Engineer: This site on a chorismate lyase from Nitrososphaerota spans a strand and a helix, with nonpolar side chains scattered among polar and charged ones. A binder has to cover the greasy parts without stripping water from polar groups it cannot satisfy.

The target sequence is: MVVEIGKIAQTLLDTPVGYVEETLSSIIRKPVYLNVVEQNSLHDTRYVRKVIIGHGQFPILRAIVKFDSENLPREVMTGLLQKKESIGNILRKNNITTERHVVALNFDSTRKTVTRDYHILCRDSLWFEVSEEIRLDFLSACQNS

The starting minibinder, 63 residues long, is: MILKKKKYKMKDKDGDEVDVTSIEDKEKGKRKLIIISPKNGLKITVFGKPDEELIKYVYDFHL

Analyst: Every structure and every effect on binding discussed here is computed, not measured.

Engineer: Trial 1 combines Leu42Ile, in the binder's fourth strand, with Asp51His, in a loop. How does it fare?

Analyst: It is a poorer predicted binder than the start, which remains the running best. Neither design has a reliable placement on the target, so contacts cannot explain the result, and the two replacements cannot be separated.

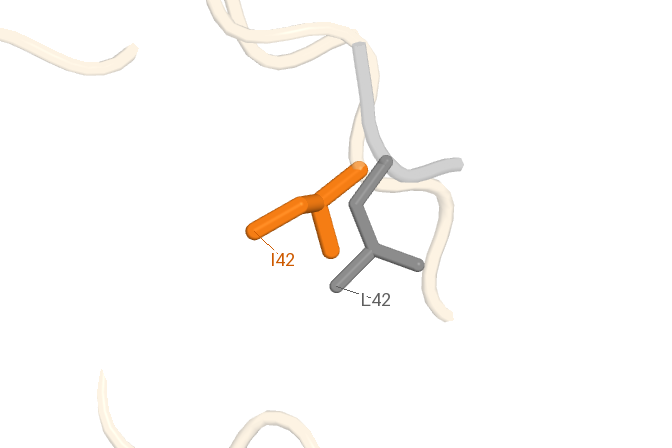
Leu42Ile, with the old binder laid onto the new pose and no target residue near enough to draw; close-ups show the old side chain gray, the new one orange and target residues blue. Each close-up shows one of several predicted models, with close polar atoms joined by dashes; the text goes by what most predictions agree on, which may be fewer bonds.

Engineer: Trial 2 is Tyr57Phe, in the binder's helix.

Analyst: Predicted affinity falls. The replacement keeps the aromatic ring and removes its hydroxyl, but with both poses uncertain, no lost hydrogen bond can be identified.

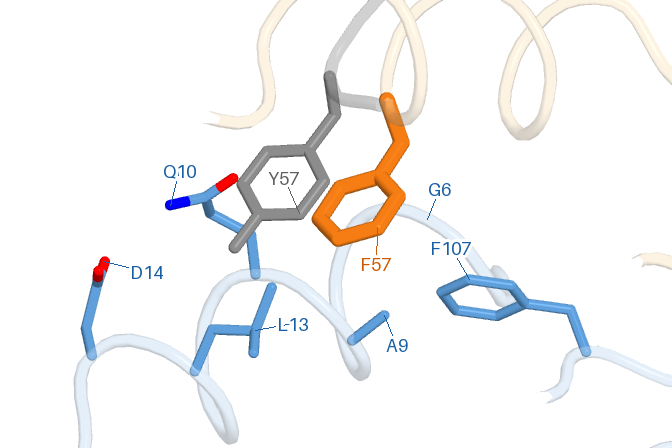
Tyr57Phe, with target Gly6, Ala9, Gln10, Leu13, Asp14 and Phe107.

Engineer: What about trial 3, Ile44Met in the fourth strand?

Analyst: It underperforms the start in silico, again without a dependable pose. Isoleucine's branched side chain generally suits strands better than flexible methionine, which may matter here.

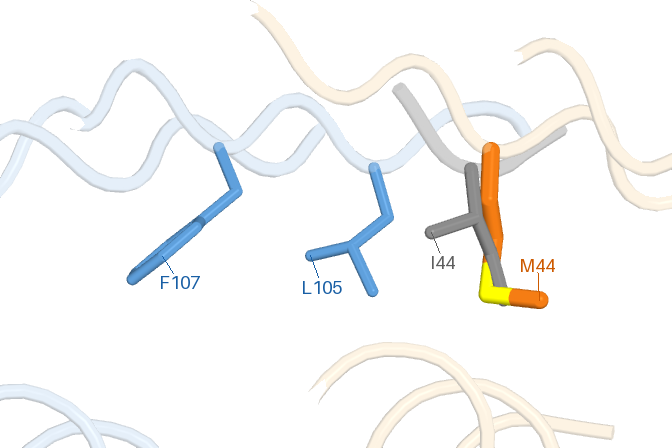
Ile44Met, with target Leu105 and Phe107.

Engineer: Trial 4 puts a charge in that strand with Leu42Lys.

Analyst: Predicted affinity is lower. The placement is unresolved before and after, so a preference for a nonpolar side chain here is only an inference.

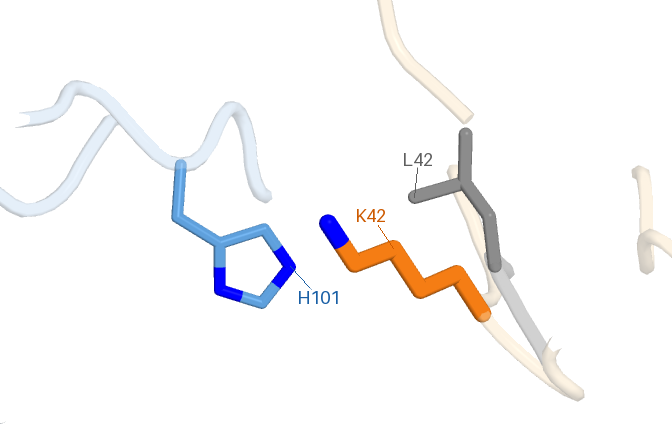
Leu42Lys, with target His101 and the old binder laid onto the new pose.

Engineer: Trial 5 takes a charge out of a binder loop with Lys49Asn.

Analyst: This is also a poorer predicted binder, and the start stays the running best. Asparagine is shorter as well as neutral, but there are no trustworthy contacts to show which difference counts.

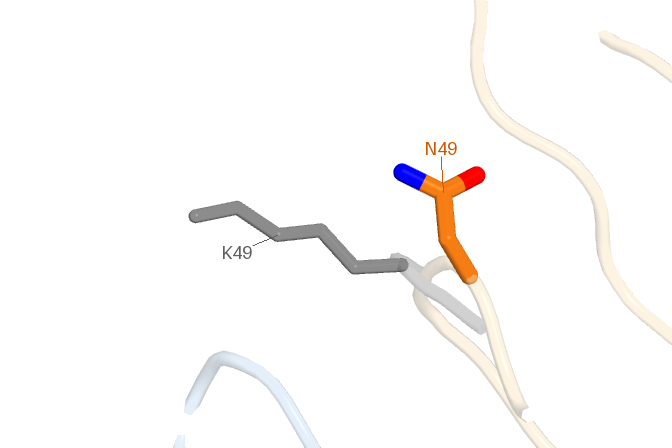
Lys49Asn, with the old binder laid onto the new pose and no target residue near enough to draw.

Engineer: Trial 6 makes the opposite exchange in another loop, Asn40Lys.

Analyst: Predicted affinity rises, and this becomes the running best. The binder now has a defined position, its fourth strand paired with the target's strand. Lys40 itself makes no consistent contact, so its effect may be indirect, perhaps through loop shape or overall charge.

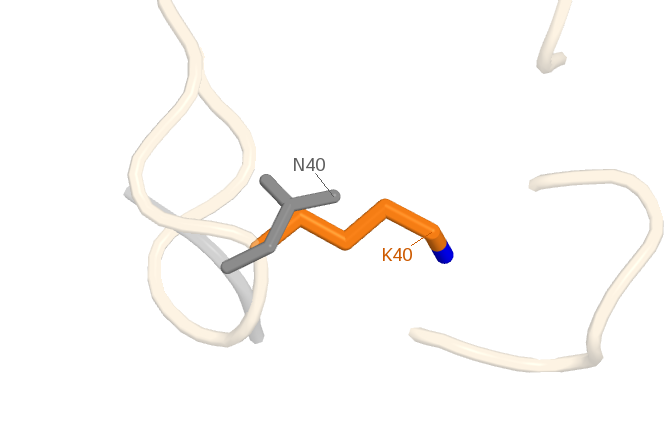
Asn40Lys, with no target residue near enough to draw.

Engineer: With Lys40 carried forward, trial 7 tries Pro50Ser in a loop.

Analyst: Predicted affinity falls sharply. Pro50 only grazes target Ser109, yet with serine the binder has no reliable placement. Proline restricts the backbone, so it plausibly holds the loop in a shape that suits the site.

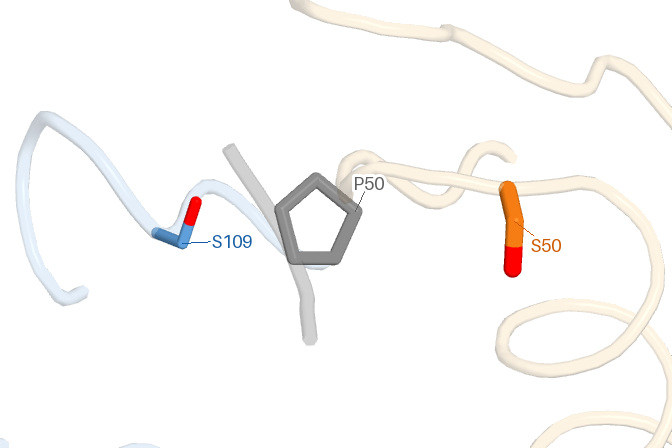
Pro50Ser, with target Ser109 and the variant laid onto the earlier design's pose.

Engineer: Trial 8 is Leu54Gly, in the binder's helix. What happens?

Analyst: Predicted affinity is about the same, and the replacement is not kept. Leu54 rests against target Ile5, whereas glycine just brushes target Phe107. Binder Ile44 also loses its packing against Phe107, and binder Lys49 its backbone hydrogen bond to target Ser109. The contacts do not explain why these losses cost so little.

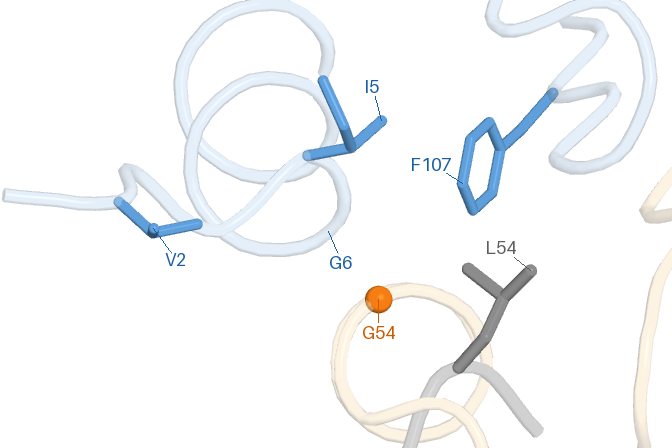
Leu54Gly, with target Val2, Ile5, Gly6 and Phe107.

Engineer: And trial 9, the loop replacement Asp51Met?

Analyst: It roughly ties the running best in silico, so Asp51 stays. Neither side chain holds a steady contact with the target, which may be why exchanging a charge for a nonpolar group matters little.

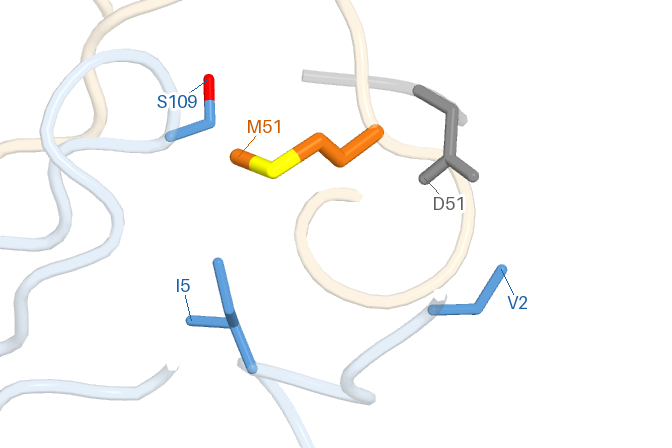
Asp51Met, with target Val2, Ile5 and Ser109.

Engineer: Trial 10 adds a side chain to the fourth strand with Gly41Ile.

Analyst: That is a far poorer predicted binder. Gly41 lightly touches target Val102 and Val103, and with isoleucine the pose becomes uncertain. The position may lack room for a branched side chain, or need backbone angles that glycine adopts more easily.

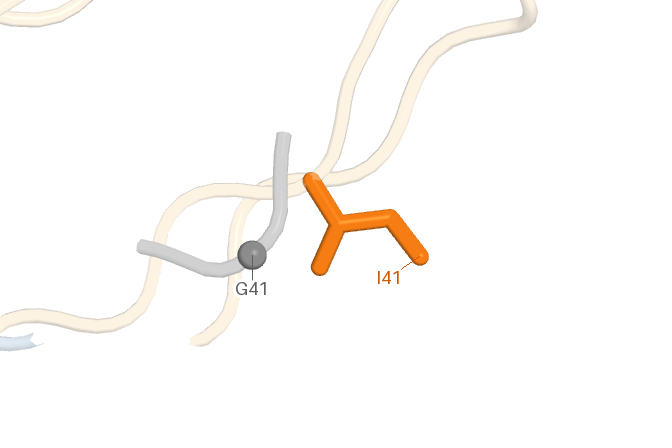
Gly41Ile, with no target residue near enough to draw.

Engineer: Trial 11 pairs Lys43Ile in the fourth strand with Tyr57Met in the helix.

Analyst: Predicted affinity hardly moves, and neither is kept. With either side chain, binder residue 43 hydrogen-bonds to target Val103 and Leu105, backbone to backbone, which could explain the tolerance. Tyr57 lies against target Gly6, Ala9, Gln10 and Phe107, while methionine retains only Gly6 and Phe107. Opposing effects could also be cancelling.

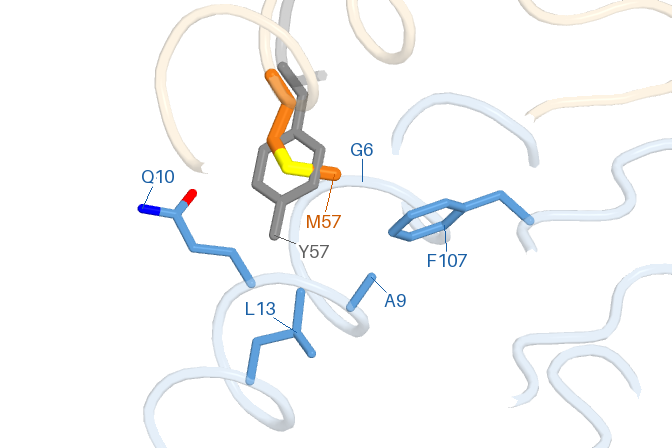
Tyr57Met, with target Gly6, Ala9, Gln10, Leu13 and Phe107.

Engineer: How does Leu42Asp, in the fourth strand, do in trial 12?

Analyst: Predicted affinity is much lower. Leu42 nestles against target Val102, Val103 and Ala104, and the aspartate variant has no dependable pose. A carboxylate would give up water there with no polar side chain to compensate. The earlier lysine result fits the same inference, that this nonpolar patch disfavors either charge.

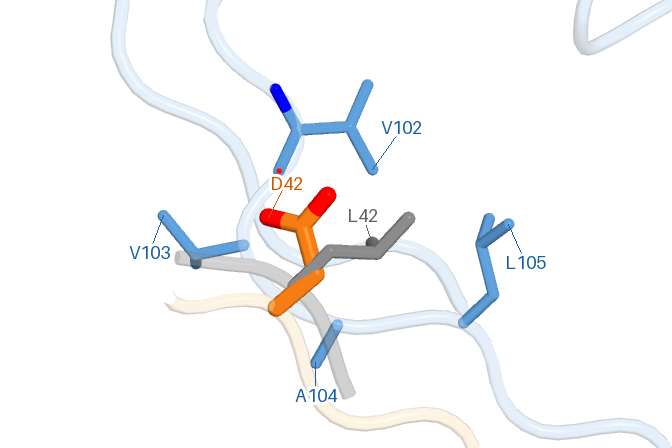
Leu42Asp, with target Val102, Val103, Ala104 and Leu105 and the variant laid onto the earlier design's pose.

Engineer: Trial 13 combines Lys30Leu, in the third strand, with Tyr57His, in the helix.

Analyst: The pair outperforms the running best in silico, and both are carried forward. Lys30 has no consistent contact, whereas Leu30 just reaches target Thr110. His57 gives up tyrosine's packing against target Ala9 and Phe107, keeps Gly6 and Gln10, and adds a hydrogen bond to the Gly6 backbone.

Further along the binder's helix, Phe61 now meets target Gln10, and His62 meets target Leu13 and Leu105. The smaller polar ring may let the helix settle more fully against the target, but neither replacement can be credited alone.

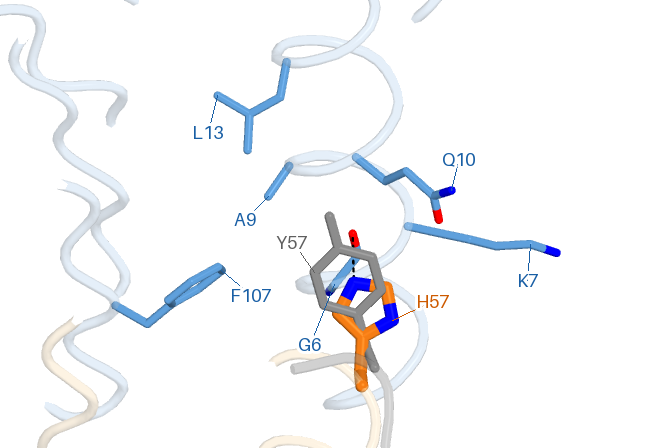
Tyr57His, with target Gly6, Lys7, Ala9, Gln10, Leu13 and Phe107.

Engineer: Trial 14 changes the fourth strand twice, with Leu42Tyr and Phe47Asn.

Analyst: It underperforms by a wide margin in silico. In the running best, Leu42 covers target Val102 through Ala104, and the Phe47 backbone hydrogen-bonds with target Phe107 and Ser109. The variant cannot be placed reliably. Tyrosine may crowd the patch, or asparagine, a weaker strand former, may disturb the pairing; either or both could be responsible.

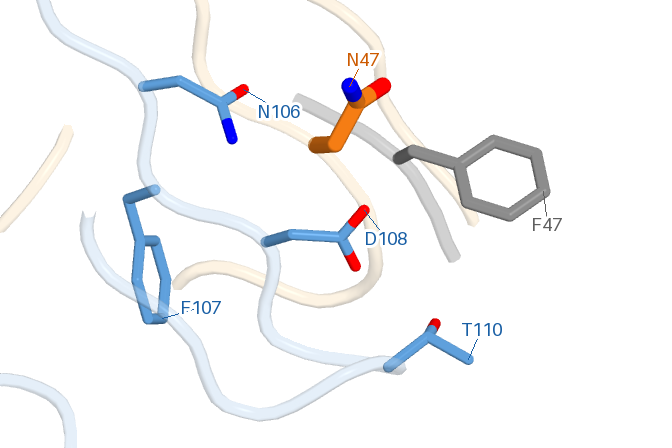
Phe47Asn, with target Asn106, Phe107, Asp108 and Thr110.

Engineer: Trial 15 repeats Asp51Met, now alongside Leu30 and His57.

Analyst: Once more, predicted affinity is essentially unchanged, and Asp51 stays. In this background the aspartate leans on target Val2, while methionine finds no steady partner, suggesting that this loop contact contributes little.

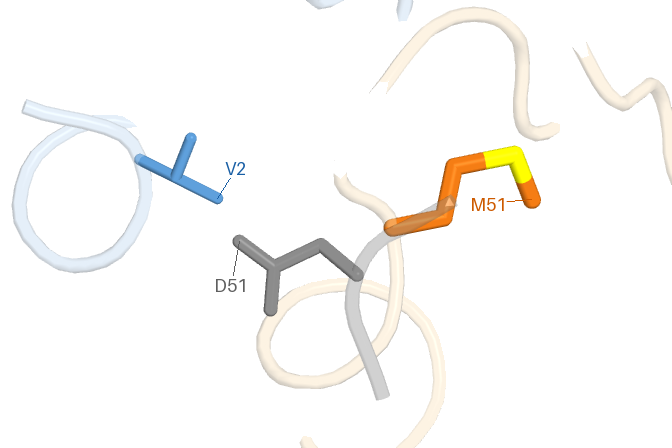
Asp51Met, with target Val2.

Engineer: Trial 16 is Phe61Asn, in the binder's helix.

Analyst: This is a better predicted binder and becomes the running best. Phe61 sits against target Gln10, whereas Asn61 has no consistent contact, and the backbone hydrogen bond from binder Lys49 to target Ser109 disappears too. These losses do not explain the gain. Possibly a small amide suits the polar surroundings better than a large nonpolar ring.

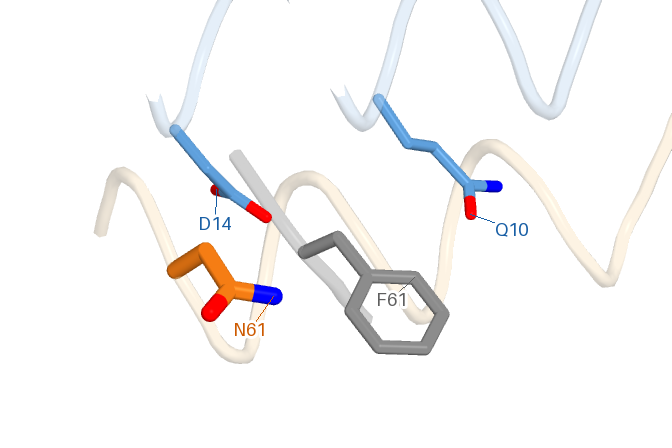
Phe61Asn, with target Gln10 and Asp14.

Engineer: What does trial 17, Leu54Lys in the same helix, give?

Analyst: Predicted affinity falls steeply. Leu54 here packs against target Phe107, while lysine merely skims target Ser109, and binder Leu42 loses its contact with target Ala104. Since glycine is tolerated, albeit in an earlier background, the likelier cause is introducing a long, charged side chain beside a nonpolar surface, more than removing leucine.

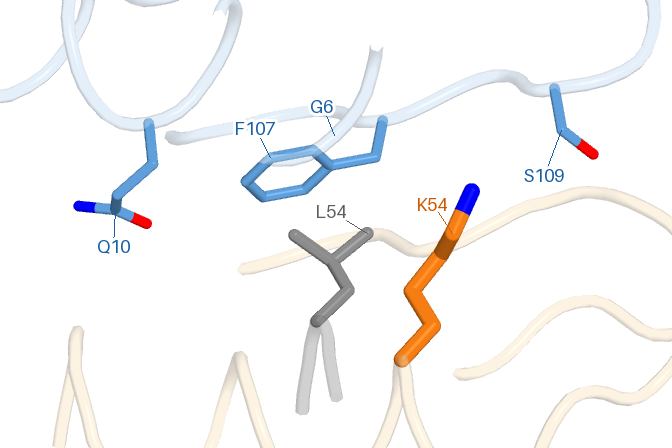
Leu54Lys, with target Gly6, Gln10, Phe107 and Ser109.

Engineer: Trial 18 brings Lys6Glu and Tyr8Phe into the binder's first strand.

Analyst: Predicted affinity stays about level, and neither is kept. These positions have no steady contact with the target before or after, consistent with a charge reversal and a lost hydroxyl having little net effect.

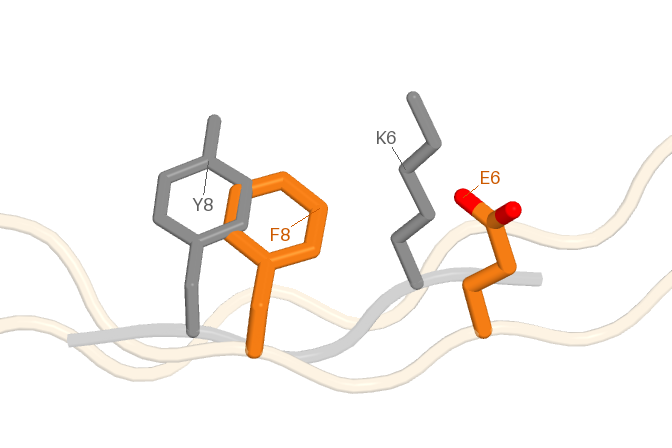
Lys6Glu and Tyr8Phe, with no target residue near enough to draw.

Engineer: Which design ranks highest overall?

Analyst: The one from trial 16, carrying Lys30Leu, Asn40Lys, Tyr57His and Phe61Asn. It is a far better predicted binder than the start, and its interface is modelled with confidence.

Its sequence is: MILKKKKYKMKDKDGDEVDVTSIEDKEKGLRKLIIISPKKGLKITVFGKPDEELIKHVYDNHL

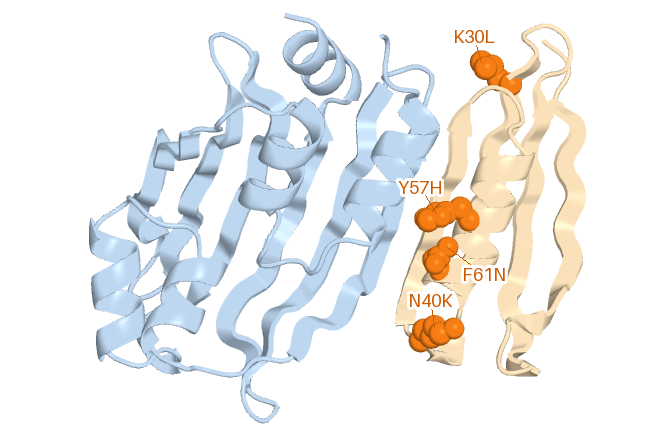
The whole final complex, with the target pale blue, the binder pale orange and the side chains that differ from the start as orange spheres.

Engineer: So what does this target want from a binder?

Analyst: The predictions favor a strand that pairs with the target's own. The backbones of binder Lys43, Thr45 and Phe47 hydrogen-bond along target Val103, Leu105, Phe107 and Ser109, and binder Lys40 adds a backbone hydrogen bond to target His101.

Mostly nonpolar side chains back up that pairing. Binder Leu42 covers target Val102 through Ala104, Ile44 meets target Leu105, Phe47 lies against target Asp108 and Thr110, and Leu30 also reaches Thr110. The polar Thr45 hydrogen-bonds to target Asn106.

The binder's helix supplies the rest, with nonpolar Leu54 and Val58 against target Phe107, His57 against target Gln10, and His62 against target Leu13 and Leu105. The predictions also favor Lys40, Gly41, Pro50 and Asn61 in the binder, although side-chain contacts do not account for those preferences.

They disfavor charge at binder position 42, lysine at 54, a branched side chain in place of Gly41 and serine in place of Pro50. Position 43 appears more forgiving, probably because its backbone does the work.